The target is the bacterial protein-export chaperone SecB.

Target sequence: MEKAVFSFCNYYFTKAKIEFLEQPENDYRVNFIPKGEFCKEDSMFKLNLGVIVSSHKDDLETNIIEIECYAEFKFSEKKNLCDIPDFFFPNSIAIIFPYIRAFISTLSLQANRCPIILPTMNLTSLQEELKNNTIEK

Starting minibinder sequence: GPDFDYDDEDWEDEMAKQIVRNYLRWSGEENGNEDLMDLDLDSMSLEELIDVAEEYGLEDDPQAFLDQFYEFVKNN

A model of the two together, with the target as the first chain:
């Protein structure tokens, strides 16, 4: 069996902030803020994915959930940053998405509020942002 | 507990499809495979996408990525 191009190794959250409004939210938006750090000596890619859930009402934006997640991926072959295949960027986010979705739902539910459930999204739209915000160590 | 853990199985299927599509598109572009690049991958089911991967001899990597996606508990 051939070794995968990369393997998901680990994840953890470093930030979880909730600030629900007293009034129920009318509408909310989700914003992803991906960043990357690639260490070529050990072929490790560290994804930092910030997620902000905002309440939007009459052009006023208020952040109600802010989280920060890290995920570690290892490439099977030595690579420079420019050698990372383009599919890795959206797929790394896709692989960690279930954990993010579950974490946010848990936070809202534990606060005895209606659960906030992240919708399915086209994570390919985040590819360029992650690439552009990835540095090589 | 609440139903949030299993209330939208469509999201899992849609994310799995994105994983396979992203790989197939990259492979088509990387290898100059015009037939693969011309396929309407967005309209395909997950099973159809996997069948395409098998047709082109590309099935090992997408399967490994899907395994990682579905094994989220083991990868804590």
């Amino acid at each position: 069996m051939e070794k995968a191009v990369f393997s998901f190794c680990n994840y953890y959250f470093t930030k979880a902030k909730i600030e629900f409004l007293e009034q129920p939210e009318n509408d909310y938006r989700v914003n992803f803020i991906p960043k990357g750090e690639f260490c070529k000596e050990d072929s490790m890619f560290k994804l930092n994915l910030g997620v902000i859930v905002s309440s939007h009402k009459d052009d006023l934006e208020t952040n109600i959930i802010e989280i920060e997640c890290y995920a570690e991926f290892k490439f099977s072959e030595k690579k420079n940053l420019c050698d990372i295949p383009d599919f890795f960027f959206p797929n790394s986010i896709a692989i960690i998405f279930p954990y993010i979705r579950a974490f946010i739902s848990t936070l809202s539910l534990q606060a005895n509020r209606c659960p906030i459930i992240l919708p399915t999204m086209n994570l390919t739209s985040l590819q360029e942002e992650l690439k552009n915000n990835t540095i090589e160590k | 507990g609440p139903d949030f853990d299993y209330d939208d199985e469509d999201w899992e299927d849609e994310m799995a499809k994105q994983i396979v599509r992203n790989y197939l598109r990259w492979s088509g572009e990387e290898n100059g495979n015009e037939d693969l690049m011309d396929l309407d991958l967005d309209s395909m089911s997950l099973e159809e996408l996997i069948d395409v991967a098998e047709e082109y001899g590309l099935e090992d990597d997408p399967q490994a990525f899907l395994d990682q996606f579905y094994e989220f508990v083991k990868n804590n």

All structures and binding effects described here are predicted by computation, and none has been measured.

## Step 1: F72V

F72V, in binder helix 4, is favored by the calculation. The phenylalanine rests against SecB Y99 alone, whereas valine also reaches the target's F8 and P98, and binder N76 gains contact with SecB Y99 and A102. The smaller side chain probably lets this end of the helix settle closer. The variant becomes the parent sequence.

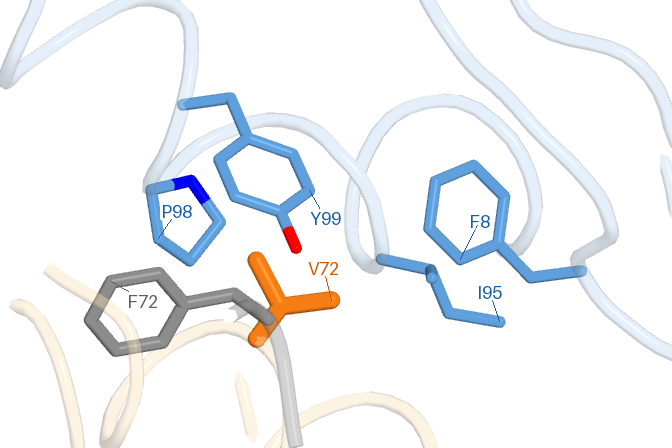
F72V beside SecB F8, I95, P98 and Y99, with the old side chain gray, the new one orange and target residues blue. Here and below, any dashes link polar atoms that lie close in one sampled model; only those that persist from model to model count as bonds in the text.

## Step 2: I19E, D61E, F65L, F69L

Combining I19E in helix 1, D61E in a loop, and F65L and F69L in helix 4 is strongly disfavored. The variant cannot be placed reliably on the target. In the parent sequence, I19 touches SecB N91 and A94, the phenylalanines cover a largely nonpolar surface, and D61 hardly participates. Adding charge there while shrinking the rings could explain the result, but the effects are not separable.

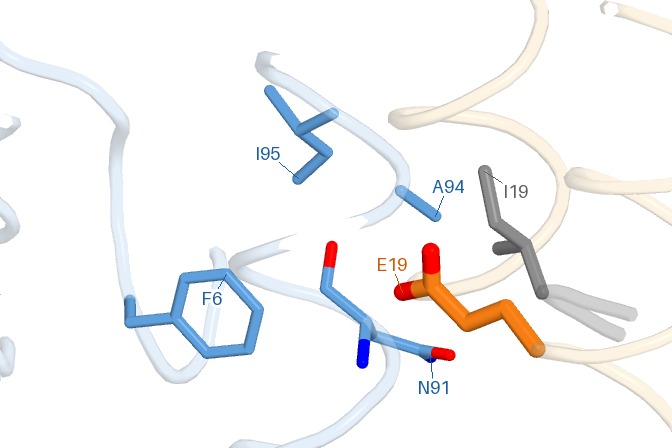
I19E overlaid on the parent's pose, near SecB F6, N91, A94 and I95.

## Step 3: M15L, A64F, Q68F, F69L

M15L in helix 1, with A64F, Q68F and F69L in helix 4, is disfavored by the calculation. L15 trades SecB L123 for P98, and F64 leans on SecB A4. F68 finds nonpolar contacts but cannot make the glutamine's hydrogen bonds to the target backbone at F6 and F8, while L69 loses SecB A94 and I95. Those losses may outweigh the new packing.

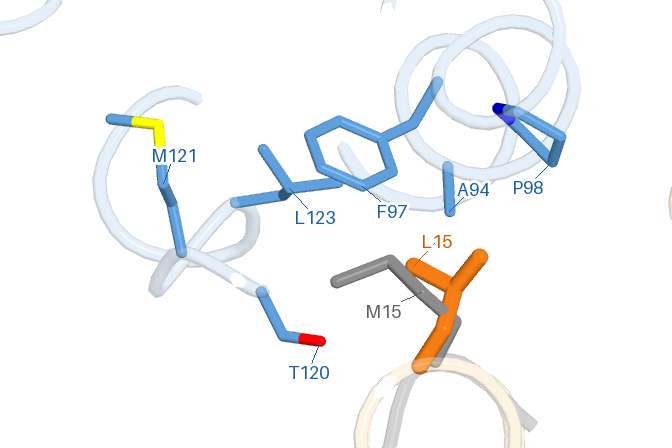
M15L among SecB A94, F97, P98 and L123.

## Step 4: E14R, N22T, Y23G, F65I

This step joins E14R, N22T and Y23G in helix 1 to F65I in helix 4, and the calculation disfavors it heavily. R14 adds a hydrogen bond to SecB T120, and I65 keeps the target's F6 and F87. However, T22 loses the hydrogen bond to SecB N91, and G23 gives up most of the packing against SecB F87. Glycine may also destabilize the helix.

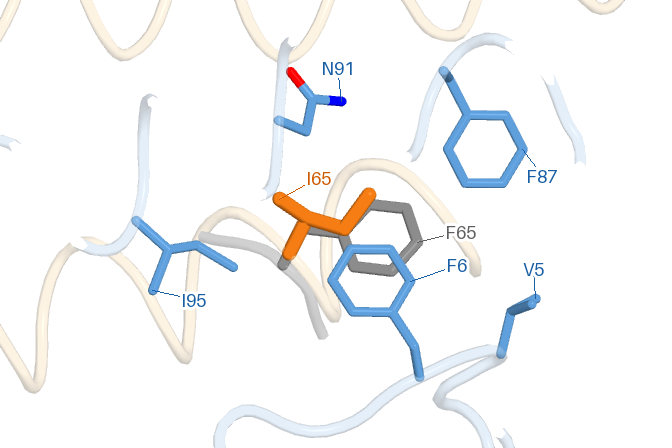
F65I with SecB V5, F6, F87, N91 and I95.

## Step 5: V73I

V73I, in helix 4, is neither favored nor disfavored. Either side chain lies against SecB P98. Binder N76 gains a hydrogen bond to that proline's backbone but loses SecB A102, so the extra methyl group seems merely to rearrange contacts. The parent sequence keeps valine.

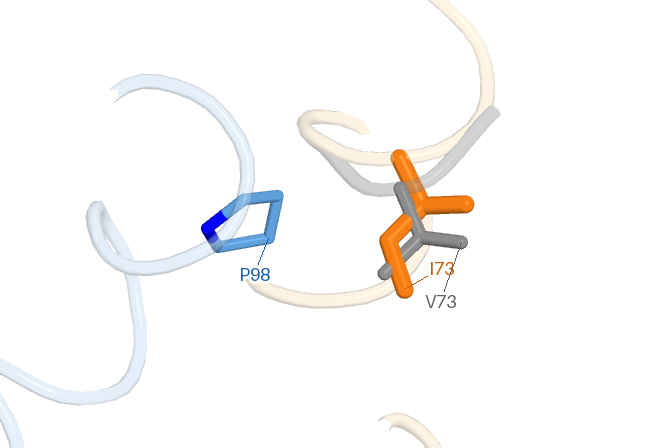
V73I next to SecB P98.

## Step 6: I19V

Trimming helix 1 with I19V is disfavored. Valine retains the backbone hydrogen bond and packing with SecB N91 but no longer reaches A94. In helix 4, Q68 loses SecB S7 and F69 loses SecB I95. Isoleucine's additional carbon appears to fill useful space.

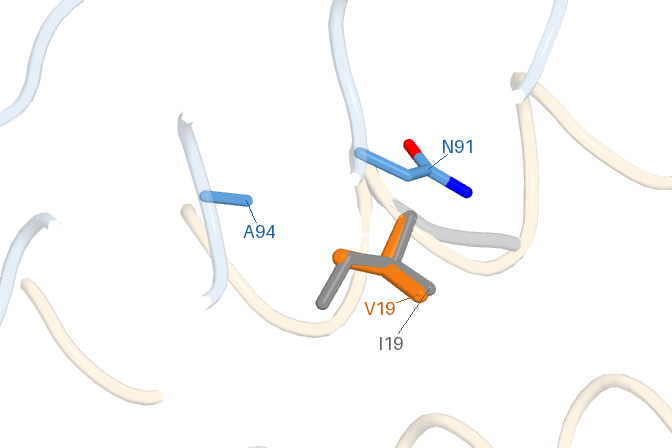
I19V beside SecB N91 and A94.

## Step 7: E14Y, Q18S, W26R, N76L

E14Y, Q18S and W26R in helix 1, plus N76L at the C terminus, are disfavored by a wide margin. Serine loses the hydrogen bonds that Q18 makes to the backbone of SecB M121 and L123, presumably because it is too short. R26 gains a hydrogen bond to SecB Q127 but leaves P85. Y14 stays on the target's T120, and L76 exchanges SecB A102 for P98. Positions 18 and 26 are plausible causes, though neither is isolated here.

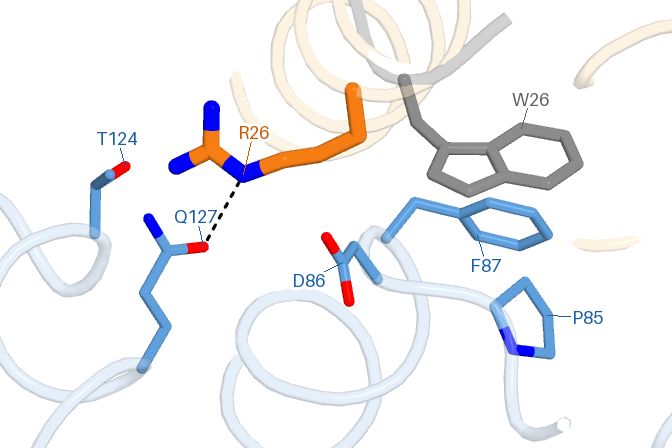
W26R with SecB P85, D86, F87 and Q127.

## Step 8: A64D

A64D, in helix 4, is favored by the calculation and enters the parent sequence. Alanine only grazes SecB A4, while aspartate sits against it. Binder F65 also picks up SecB V5, although Q68 loses SecB S7. No salt bridge appears, so the benefit may come from a closer fit to the target's N-terminal segment.

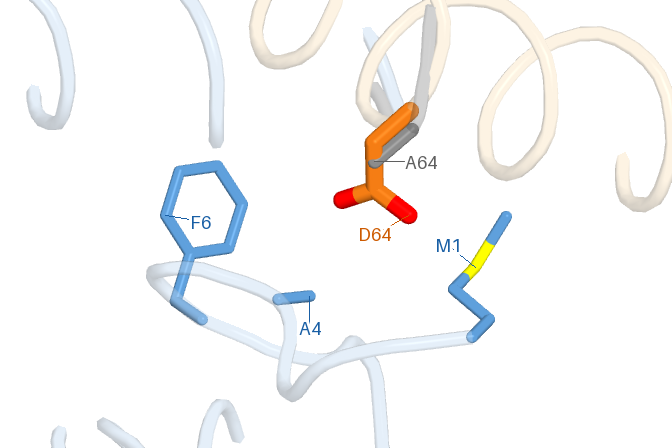
A64D near SecB M1, A4 and F6.

## Step 9: Q18W

With Q18W in helix 1, the design is disfavored. The glutamine hydrogen-bonds to the backbone of SecB M121, L123 and T124, and tryptophan replaces these bonds with packing against the target's P90, A94 and L123. Binder E14 also loses SecB T120. The exposed backbone of this target loop seems better served by an amide than by a large ring.

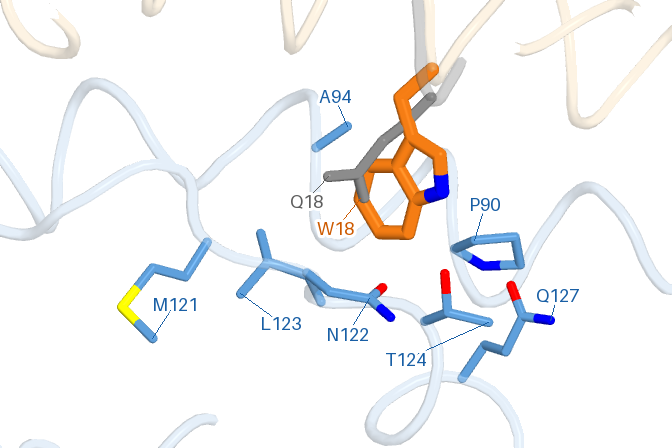
Q18W among SecB P90, A94, M121, L123 and T124.

## Step 10: Q18M, I19Q, Q68S, V72I

Q18M and I19Q in helix 1, together with Q68S and V72I in helix 4, are strongly disfavored. No trustworthy pose emerges, so only the old contacts offer clues. The mutations remove the glutamines that bond to the target's backbone and put a polar group where I19 meets SecB A94, which could loosen both helices at once.

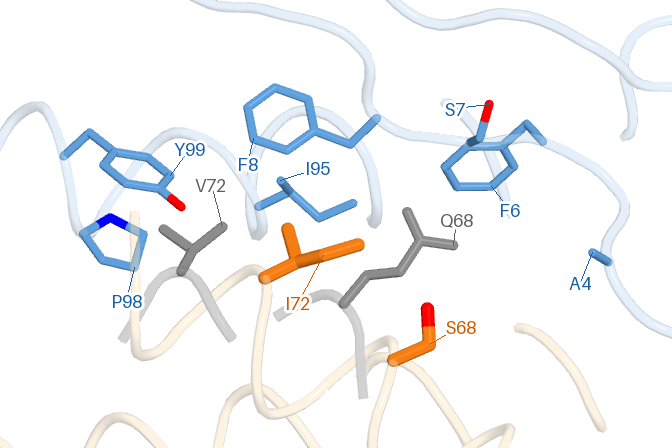
V72I and Q68S with SecB F6, S7, F8, P98 and Y99.

## Step 11: D7F, D8Y, D64Y, F69Q

The loop mutations D7F and D8Y come with D64Y and F69Q in helix 4, and the set is sharply disfavored. F7 makes no lasting contact, Y8 forfeits a salt bridge to SecB R101, and Y64 leaves SecB A4. Q69 touches the target's F6 and I95 but loses P98. The binder shifts, and its F65 comes off SecB V5 and F6. A polar residue at 69 may suit this hydrophobic surface poorly.

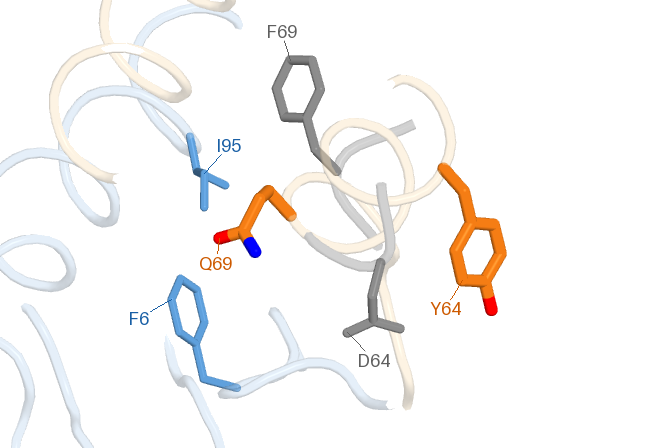
F69Q and D64Y with SecB F6 and I95, the old binder overlaid on the new pose.

## Step 12: D7Y, F69V, V72A, N76F

D7Y and N76F in the terminal loops, with F69V and V72A in helix 4, are heavily disfavored by the calculation. The binder's placement becomes too uncertain to read new contacts. In the parent sequence, F69 and V72 between them cover SecB F8, I95, P98 and Y99, and shrinking both probably leaves that surface underfilled.

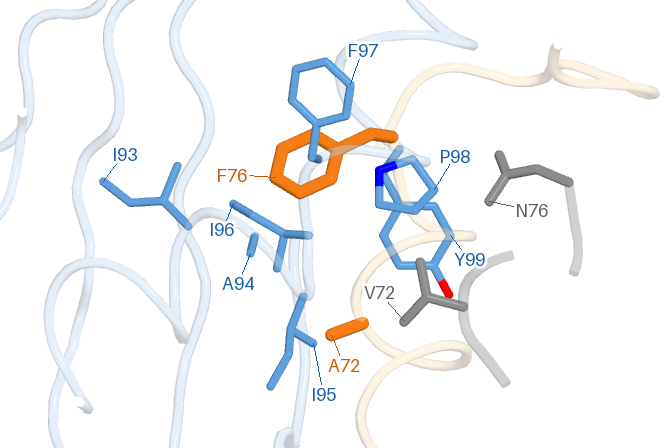
N76F and V72A overlaid on the parent's pose, along SecB I93 to Y99.

## Step 13: D38A

D38A, in helix 2, makes no appreciable difference to the calculation. Neither side chain has a stable contact with SecB, so this charge appears dispensable. The mutation is not carried forward.

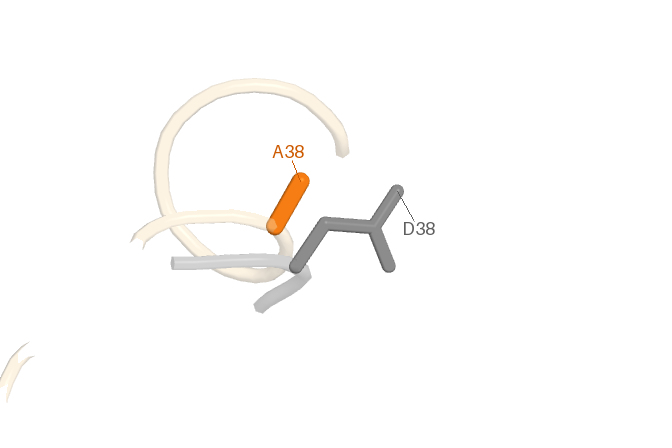
D38A, with no target residue near enough to show.

## Step 14: I19E

I19E on its own is strongly disfavored. Again the binder has no reliable pose, so this mutation is enough for the kind of loss seen in step 2, although that does not clear its companions there. The likely cost is burying a carboxylate against SecB N91 and A94, where isoleucine fits.

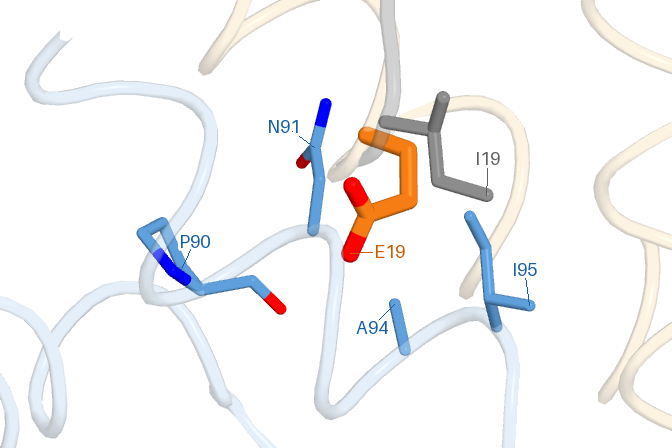
I19E overlaid on the parent's pose, beside SecB P90, N91, A94 and I95.

## Step 15: V20A

The neighboring helix 1 mutation, V20A, is disfavored. Neither residue steadily touches the target, so direct contacts do not explain this. Binder D8 does lose its salt bridge to SecB R101, and valine may support the binder's own fold.

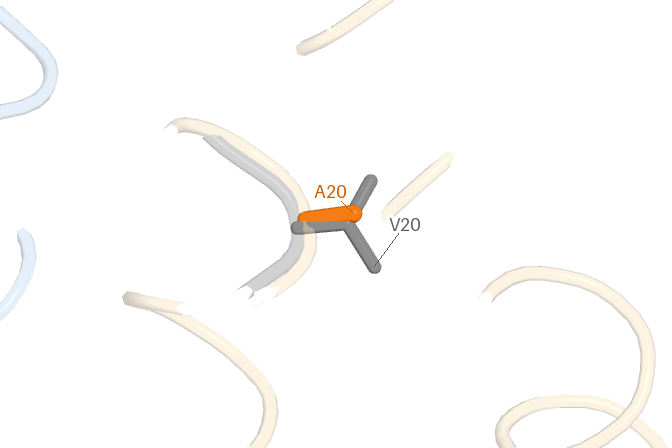
V20A, with no SecB residue within drawing distance.

## Step 16: D5Q, M15L, E29K, N76Q

D5Q and N76Q in the terminal loops, combined with M15L and E29K in helix 1, are favored, and all four join the parent sequence. L15 keeps SecB F97 and L123 while releasing A94, and the longer Q76 adds SecB P98 to Y99 and A102. Binder W11, D60 and Q68 gain the target's T120, V5 and S7, respectively. Q5 and K29 make no persistent contact, though they reduce the binder's considerable negative charge. No single mutation can be credited, and M15L also belongs to the disfavored set in step 3.

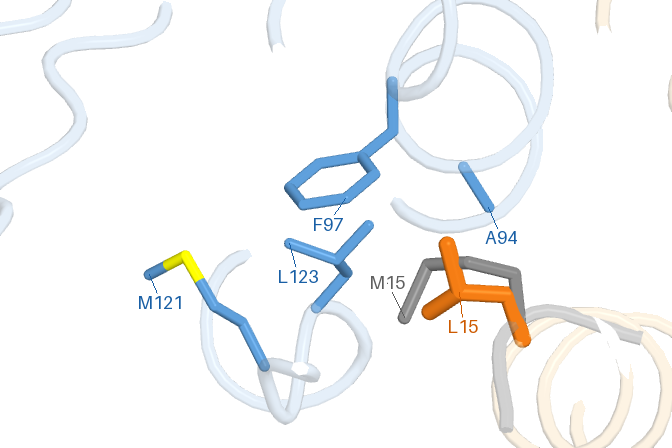
M15L against SecB A94, F97, M121 and L123.

## Step 17: P2S

P2S, in the N-terminal loop, comes out about even. Neither proline nor serine engages the target, and losing the contact between binder D60 and SecB V5 has no evident cost. The parent sequence stays as it is.

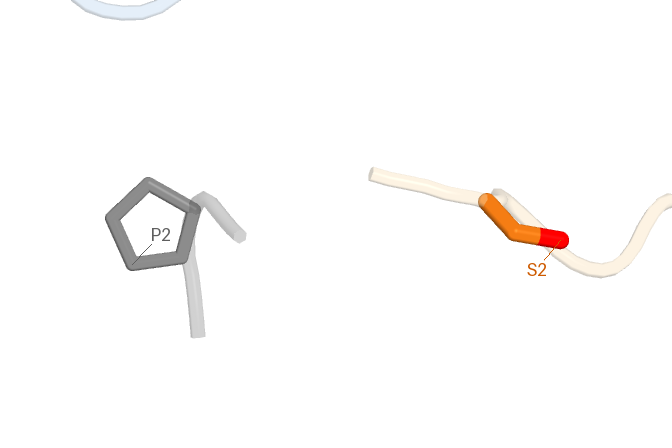
P2S with the old binder overlaid on the new pose and no target residue nearby.

## Step 18: D7E

D7E, in the same loop, leaves the calculation essentially unchanged and is not kept. It preserves the charge and lengthens a side chain that has no regular partner on SecB before or after.

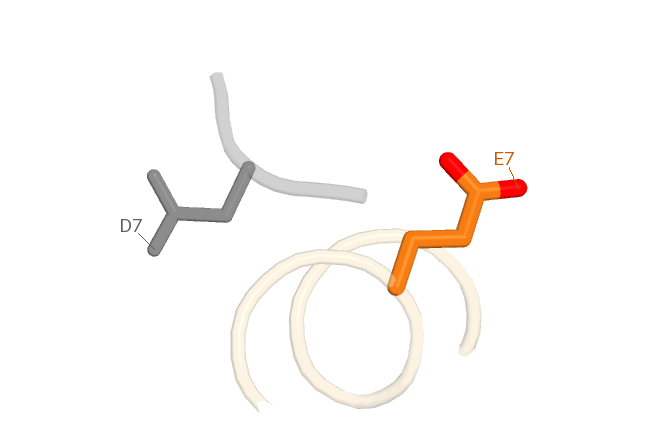
D7E with the old binder overlaid on the new pose and no SecB residue close enough to draw.

## What the predictions favor against SecB

The best design is the parent sequence from step 16, carrying D5Q, M15L, E29K, A64D, F72V and N76Q. The calculation strongly favors it over the start, and its interface is predicted with confidence.

Final sequence: GPDFQYDDEDWEDELAKQIVRNYLRWSGKENGNEDLMDLDLDSMSLEELIDVAEEYGLEDDPQDFLDQFYEVVKNQ

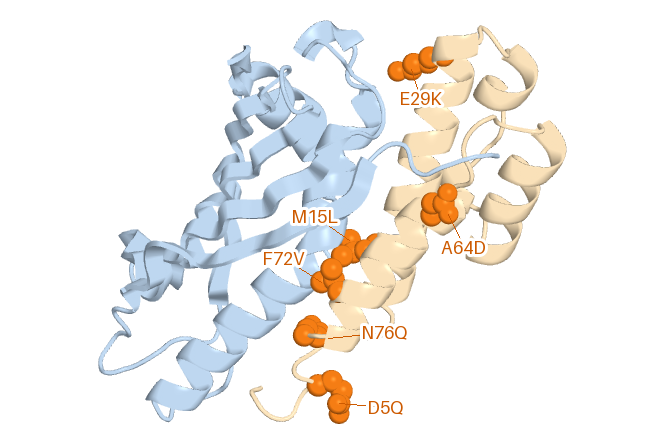
The final complex, with SecB pale blue, the binder pale orange and side chains that differ from the start as orange spheres.

The predictions favor a binder that lays helices 1 and 4 over the largely hydrophobic SecB surface from F87 to Y99. In helix 1, W11 and L15 cover the target's F97, Y23 and W26 meet its F87, and I19 fits against its N91 and A94. Position 19 gives the clearest lesson: isoleucine is preferred to the smaller valine and greatly preferred to glutamate.

In helix 4, the favored design has phenylalanines at 65 and 69, although these are only ever replaced alongside other mutations. Single mutations support aspartate over alanine at 64 and valine over phenylalanine at 72, so more hydrophobic bulk is not automatically helpful.

Around this core, the predictions favor amides that satisfy the target's polar groups: Q18 on the SecB backbone at M121 and L123, Q68 on its strand at F6 and F8, and N22 on its N91 and T124. Of these, only Q18 is tested alone. Single mutations at binder positions 2, 7, 38 and 73 change little. The changes to avoid, as modelled, are an acidic residue at 19, loss of those amides, shrinking several core side chains together, and trimming V20, which seems to matter without steadily touching SecB.